Designing a minibinder against a TtsA-like glycoside hydrolase

The target is a TtsA-like glycoside hydrolase family 108 domain-containing protein from the Cyanobacteriota/Melainabacteria group.

Target sequence: MANYNDYIKMLNFILNMEGGYVNNSFDKGGETNKGITKITYDNYRKSKNLPLKSVKNIDNSEIQEIYYNNYYIASGANNIDDPKLALYVFDTAVNMGVSVAKKLLQESNGDINEYEKLRREKYQKYVNFDASQGRFLQGWNNRVDKLKLYAL

Starting binder sequence: QSLKDEEEEEKKKLEEIKAEAEKAKTEEELKKAKRKLYKLVMGSVFMDDNLFKKMKEEKKSIEAKIKAMQ

Structure prediction before any mutation:
Amino acid sequence: MANYNDYIKMLNFILNMEGGYVNNSFDKGGETNKGITKITYDNYRKSKNLPLKSVKNIDNSEIQEIYYNNYYIASGANNIDDPKLALYVFDTAVNMGVSVAKKLLQESNGDINEYEKLRREKYQKYVNFDASQGRFLQGWNNRVDKLKLYAL
Amino acid sequence: QSLKDEEEEEKKKLEEIKAEAEKAKTEEELKKAKRKLYKLVMGSVFMDDNLFKKMKEEKKSIEAKIKAMQ
């Protein structure tokens, strides 16, 4: 079972792929930092009875707590003994959503190679659904390649 | 919850989206139905090839209705 230090290593790897602060007035996502939207951050601050503050100024401890609860715990990655499979589930939850991450874990029957295959097939099916998404397929598969090569 | 239960929930959601699109009277209402369809697709594992085909057909149907309003 992965310990909290392993979670932090996984999180740092994932955060390098999510980018920094963005305030895009033309994007429905709005103000975002480290993959965390204004809406998510406002809800977090409210749950702590804290005044709202710009997601631009989100603290590292807040990022760690939000990702821990909203993705790592919610996807069940914390219950996976193989840290590499735990990383795959956690990253899939961040990239594709918690529900997809859990469905792929169930369908793969916990086999890490099958999990990878199903994730790549899911990207292909999305492109099959909407051909305009084909331009993103290489980037999505590159993310999976990076996960596969990551040690610890 | 079993994968079979999830497939039935996805079928139900698709029928709700189809009904919403059929009742839509504005381009914005159709675009809202289309966004719901995309969210459904992104959350699906596509355990049923027939269901995936129906989702693609509904995308085309909504797009045709939007184009007819333009």

All structures and effects described here come from a structural model, so they are predictions that no measurement has verified.

What does Tyr38Phe/Met42Val/Phe46Tyr do to the starting binder? Predicted binding is reduced. In the parent, Tyr38 and Met42 of the second helix lie against the target's Tyr126, and Tyr38 also touches Phe129 and hydrogen bonds to Asp130. Phenylalanine lacks the hydroxyl for that bond and valine has less reach than methionine. However, the model cannot place this design reliably, and the three mutations cannot be judged separately.

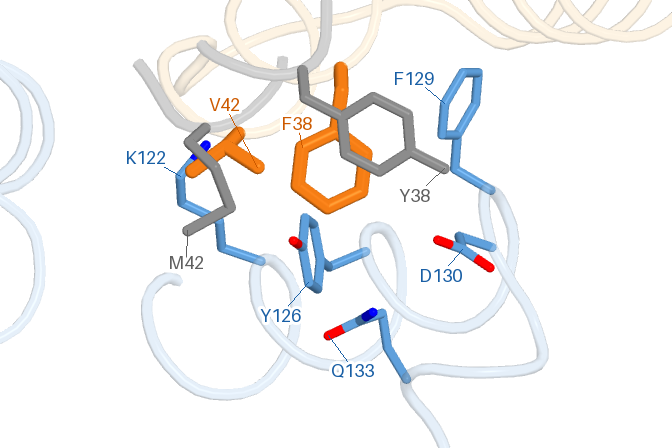
Tyr38Phe and Met42Val near the target's Tyr126, Phe129 and Asp130, with old side chains in gray, new ones in orange and target residues in blue. Each close-up shows one of several predicted models, with close polar atoms joined by dashes; only those that persist from model to model count as bonds in the text.

How about Phe46Gln, in the loop after the second helix? It comes out behind in the prediction, with no dependable binding position. Phe46 has no consistent contact with the target in the parent, so the contacts do not explain the loss.

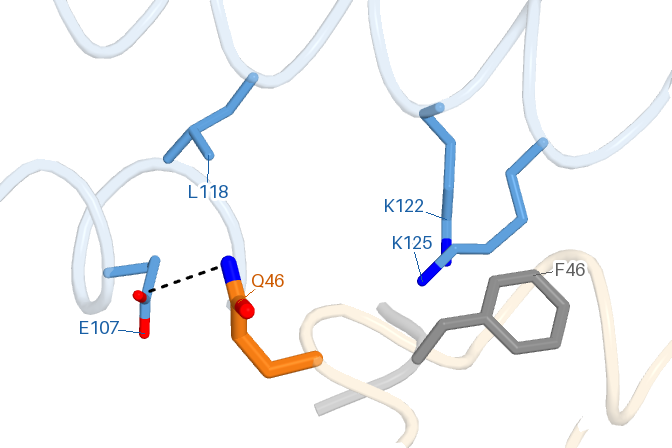
Phe46Gln with the target's Leu118, Lys122 and Lys125.

What happens with Gln1Glu/Arg35Met/Phe52Lys? By the model, this design is far less likely to bind, and its placement is uncertain. The parent's Gln1 only grazes the target's Gln106 and Arg35 has no regular partner, but Phe52, in the third helix, rests against the target's Asn128 and Phe129. Trading that ring for a charge is a plausible cause, though it is not tested alone.

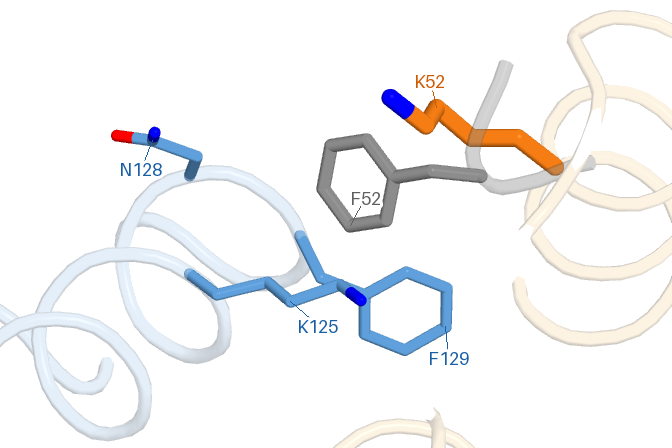
Phe52Lys with the target's Lys125, Asn128 and Phe129.

What is the effect of Val41Leu, in the second helix? The mutation is computed to be unfavorable. Val41 sits against the target's Tyr126 and Phe129, while its backbone hydrogen bonds to Lys122. With leucine, the model finds no convincing arrangement, perhaps because the longer side chain crowds those rings.

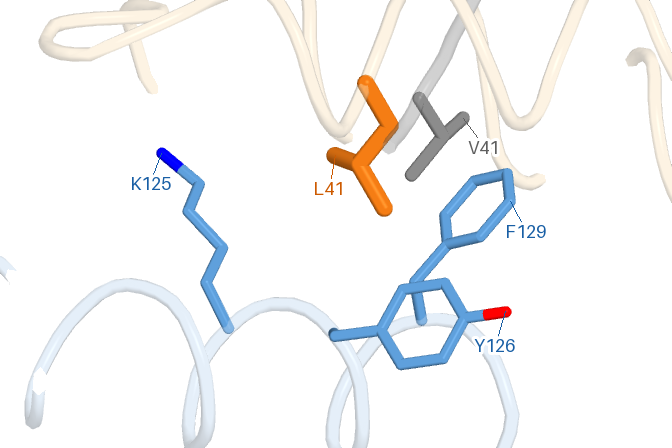
Val41Leu with the target's Lys125, Tyr126 and Phe129.

And Phe52Tyr, in the third helix? Predicted binding is essentially unchanged, and the parent is kept. The ring gives up the target's Asn128 and Phe129 to lie against Lys125 and hydrogen bond to its backbone, apparently an even trade.

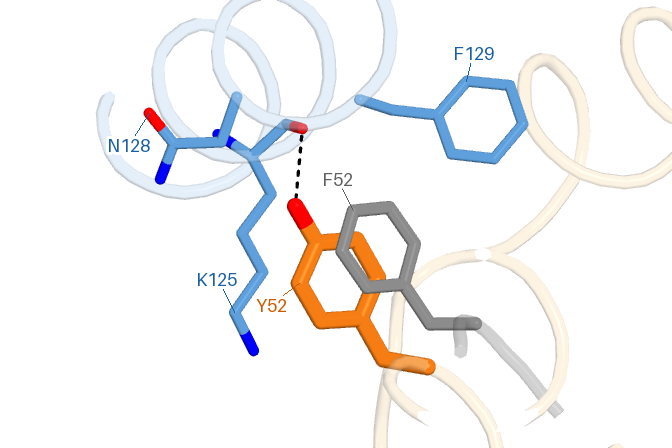
Phe52Tyr with the target's Lys125, Asn128 and Phe129.

What does Met42Trp do, near the end of the second helix? Predicted binding is greatly improved, and this design becomes the parent. Methionine touches only the target's Tyr126. Tryptophan keeps that contact, reaches Met96, Tyr123 and Trp140, and hydrogen bonds to the backbone of Met96, while its own backbone bonds to Lys122. Its broad ring, which carries an NH donor, seems to fill a largely aromatic pocket. Elsewhere, the binder's Val45 gains contact with Val100 and its Leu3 leaves Gln106.

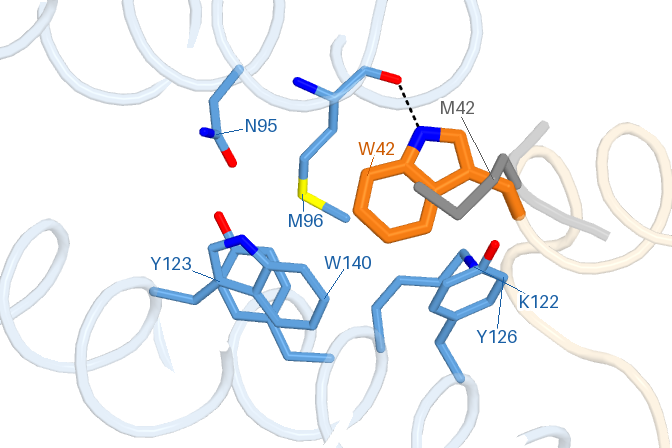
Met42Trp with the target's Met96, Lys122, Tyr123, Tyr126 and Trp140.

How does Trp42Tyr/Gly43Trp/Lys59Asn compare with this parent? It falls far behind in the prediction and cannot be positioned with confidence. It removes the pocket tryptophan, adds bulk where Gly43 only skims the target, and shortens Lys59, which hydrogen bonds to the backbone of the target's Phe129. Any of these could contribute.

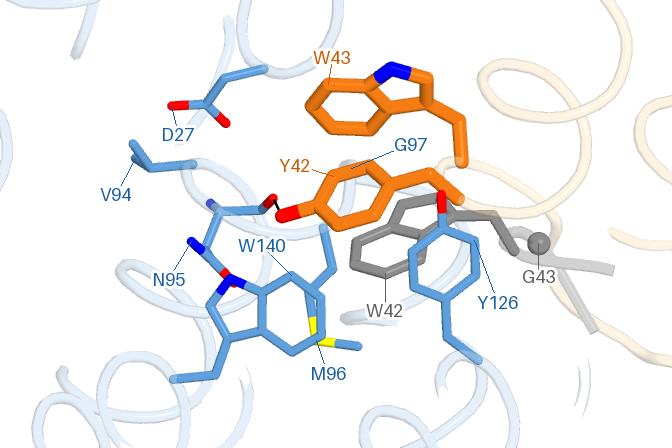
Trp42Tyr and Gly43Trp with the target's Asn95, Met96, Tyr126 and Trp140.

What about Lys59Ile, in the third helix? The model makes this design much less likely to bind and gives it no settled position. Lysine lays its long chain against the target's Phe129 and hydrogen bonds to that residue's backbone. Isoleucine has neither the reach nor the donor, which may explain the drop.

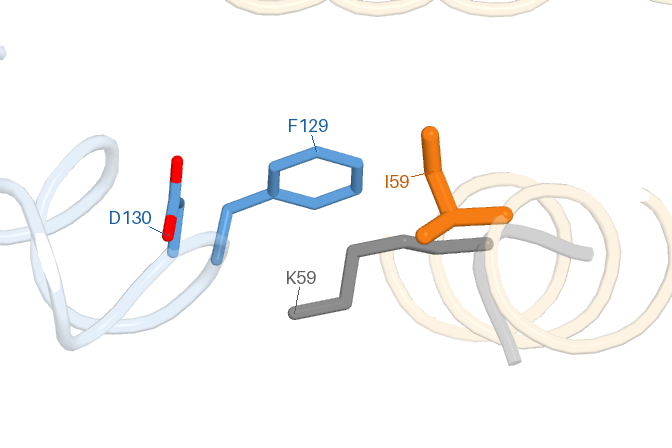
Lys59Ile with the target's Phe129 and Asp130.

How does Trp42Tyr fare alone? Predicted binding is reduced. Tyrosine stays against the target's Tyr126 and makes backbone hydrogen bonds to it and Lys122, but loses Met96, Tyr123 and Trp140. The binder's Tyr38 and Val41 also slip away from Tyr126. An aromatic ring alone is apparently not enough for this pocket.

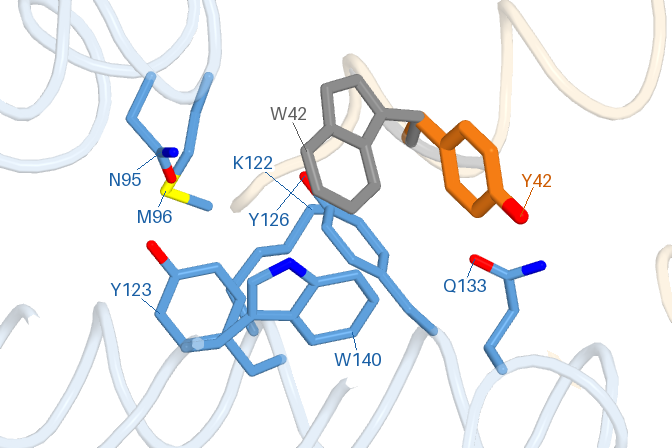
Trp42Tyr with the target's Met96, Tyr123, Tyr126 and Trp140.

Does Asp48Leu, in the loop before the third helix, change anything? The prediction is about level, so the parent stays. Neither side chain makes lasting contact with the target, leaving the added hydrophobic surface without a partner.

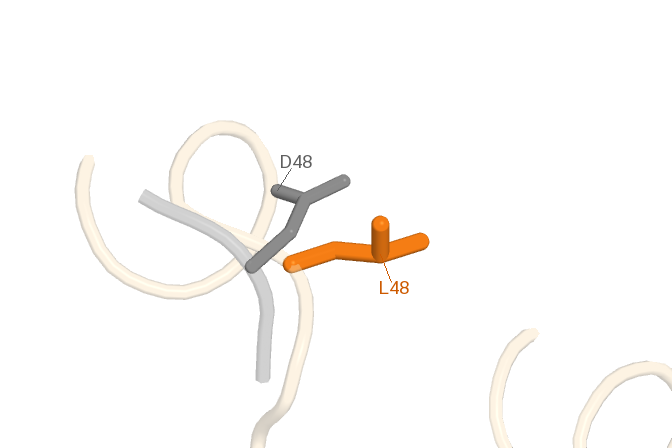
Asp48Leu, with no target residue close enough to be drawn.

What does Gly43Ala do at the end of the second helix? Predicted binding hardly moves, and the mutation is not kept. Glycine brushes the target's Val100, Lys103 and Lys122, whereas alanine makes a backbone hydrogen bond to Lys103. The starting design makes that bond with glycine, so it does not require a side chain.

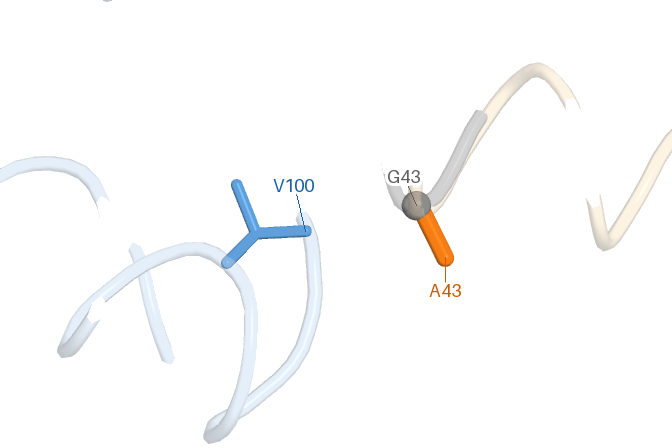
Gly43Ala with the target's Val100.

What follows from Trp42Lys? It is computed to be strongly unfavorable. Lysine retains only the contact with the target's Tyr126, and a flexible, charged chain is probably a poor match for the pocket. The binder's Tyr38 loses Tyr126 and its Phe52 loses Asn128. A new salt bridge from Asp49 to the target's Lys125 and Leu3's return to Gln106 do not compensate.

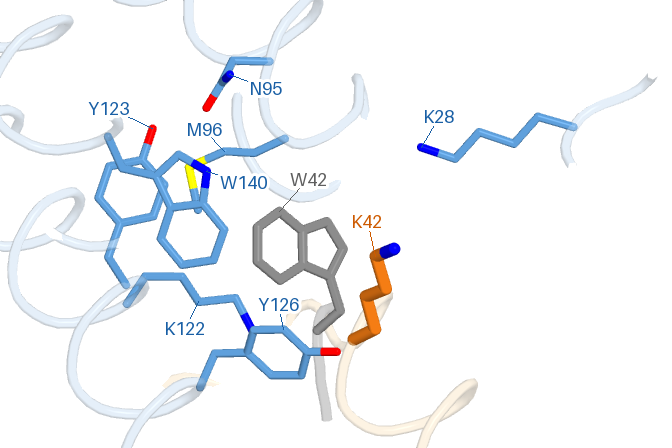
Trp42Lys with the target's Met96, Tyr123, Tyr126 and Trp140.

And Lys59Phe? Predicted binding drops sharply. The ring touches the target's Phe129 and Asp130 but cannot make lysine's hydrogen bond to the Phe129 backbone. The binder's Tyr38 also loses Phe129, although Lys56 gains a bond to the backbone of the target's Asn128. As with isoleucine, hydrophobic bulk seems no substitute for a long donor.

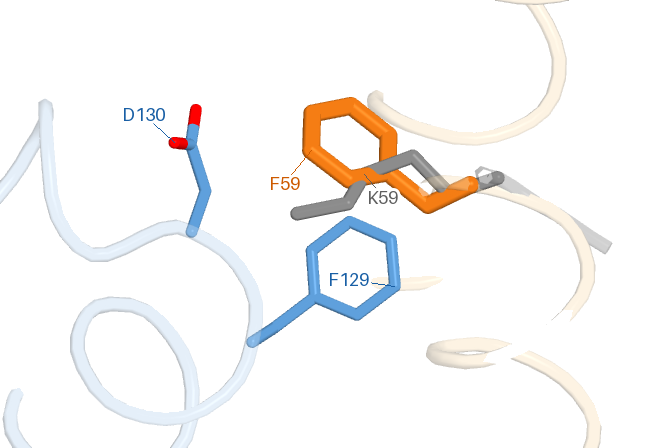
Lys59Phe with the target's Phe129 and Asp130.

Where does Trp42Gln land? It comes out behind the parent in the prediction. Glutamine touches and hydrogen bonds to the target's Tyr126 and keeps the backbone bond to Lys122, while the binder's Leu3 regains Gln106. Like tyrosine and lysine, though, it misses Met96, Tyr123 and Trp140, suggesting that these contacts are what set tryptophan apart.

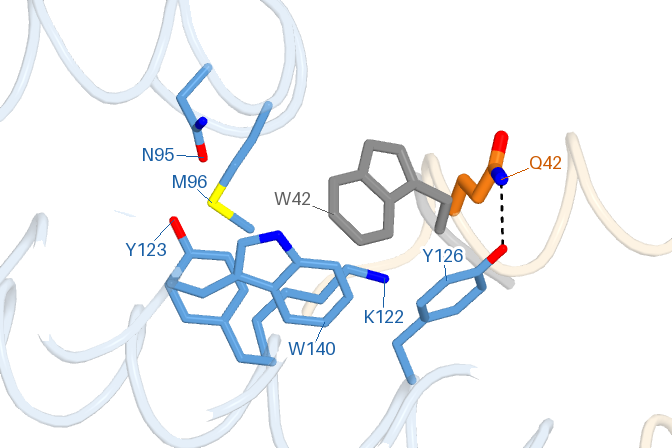
Trp42Gln with the target's Met96, Tyr123, Tyr126 and Trp140.

What comes of Ser2Ala/Leu37Arg/Asp48Thr? This design is far less likely to bind, by the model, which offers no trustworthy complex. Alanine cannot make a side-chain hydrogen bond in place of Ser2's bond to the target's Gln106, and arginine brings a charge to where Leu37, in the second helix, meets the target's Phe129. Those are likelier causes than the change at the uninvolved Asp48, but neither is isolated.

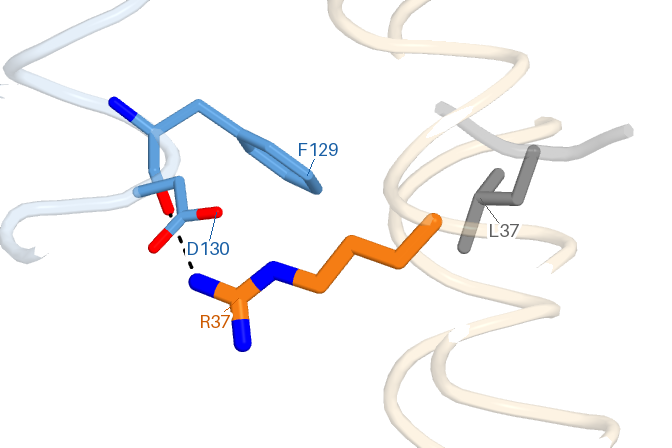
Leu37Arg with the target's Phe129 and Asp130.

Does Gly43Met make a difference? Predicted binding is about the same, and the parent stands. Like alanine, methionine replaces glycine's glancing contacts with a backbone hydrogen bond to the target's Lys103. The longer side chain appears to be tolerated without finding anything to grip.

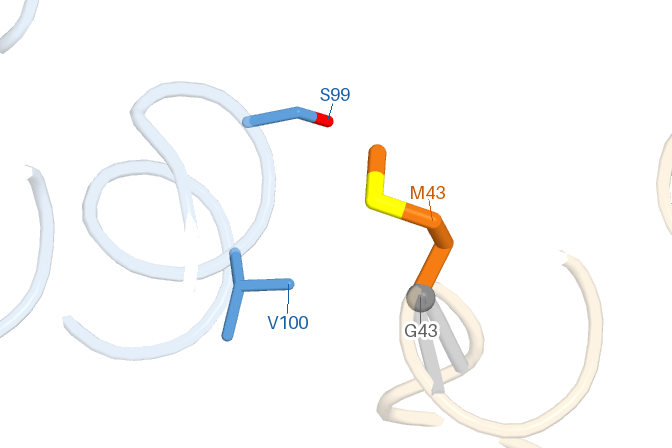
Gly43Met with the target's Ser99 and Val100.

What does Glu6Trp/Gly43Ser/Met47Ala do? It comes out ahead in the prediction and becomes the parent. In the first helix, Glu6 forms a salt bridge with the target's Lys103. Tryptophan gives that up to spread across Lys102, Lys103 and Gln106, whose carbon chains can support a flat ring. Ser43 makes the backbone bond to Lys103, while Ala47, in the loop, loses Met47's backbone bond to the target's Lys125. Trp6 is a plausible source of the gain, but no design separates the three.

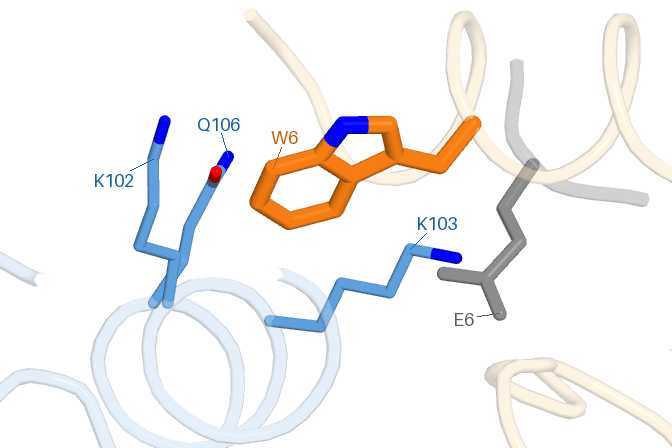
Glu6Trp with the target's Lys102, Lys103 and Gln106.

How does Phe52Tyr behave in this parent? Here it is computed to be unfavorable. Phe52 now touches the target's Lys125, Asn128 and Phe129. Tyrosine bonds to the Lys125 backbone but stays nestled only against Phe129, and the binder's Tyr38 loses both its contact with Tyr126 and its hydrogen bond to Asp130. That disturbance may be why a previously neutral mutation now has a cost.

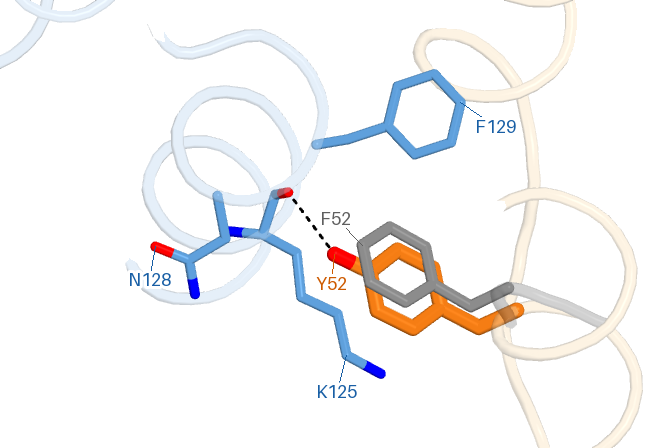
Phe52Tyr with the target's Lys125, Asn128 and Phe129.

What about Leu37Ile/Phe46Leu/Lys59Ala? Predicted binding is reduced. Ile37 loses leucine's contact with the target's Phe129, and Ala59 still touches Phe129 but no longer bonds to its backbone. Leu46 keeps the contact that Phe46 now has with the target's Lys125 and adds a backbone hydrogen bond, while the binder's Tyr38 leaves Tyr126. A looser hold on Phe129 could explain the result, though the individual effects are unknown.

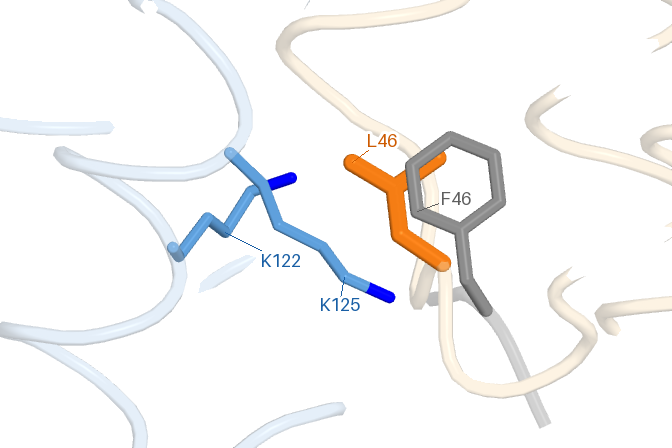
Phe46Leu with the target's Lys122 and Lys125.

The best design overall carries Glu6Trp/Met42Trp/Gly43Ser/Met47Ala. The model places it confidently and finds it far more likely to bind than the starting design.

Final binder sequence: QSLKDWEEEEKKKLEEIKAEAEKAKTEEELKKAKRKLYKLVWSSVFADDNLFKKMKEEKKSIEAKIKAMQ

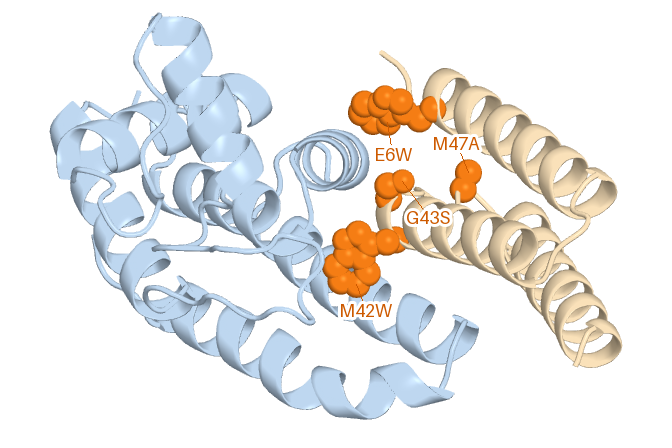
The whole final complex, with the target in pale blue, the binder in pale orange and the side chains that differ from the start as orange spheres.

Above all, the predictions favor tryptophan at binder position 42, lying among the target's Met96, Tyr123, Tyr126 and Trp140 and bonding to the Met96 backbone. Methionine, tyrosine, glutamine and lysine all fall short there.

They also favor surrounding the target's Phe129 with the binder's Leu37, Tyr38, Val41, Phe52, Lys56 and Lys59. Position 41 prefers compact valine to leucine, position 52 does at least as well with phenylalanine as with tyrosine, and position 59 appears to need a long hydrogen bond donor. Leucine at 37 and the Tyr38 hydroxyl, which bonds to the target's Asp130, look worth keeping, although both are changed only alongside other mutations.

At the edges, the favored design sets Trp6 and a Glu10 salt bridge against the target's Lys103, and Phe46 and an Asp49 salt bridge against Lys125. Positions 43 and 48 tolerate the single substitutions tried. The predictions advise against shrinking Trp42, enlarging Val41, putting glutamine at 46, replacing Lys59 with a hydrophobic residue and, more tentatively, introducing a positive charge at 37 or 52.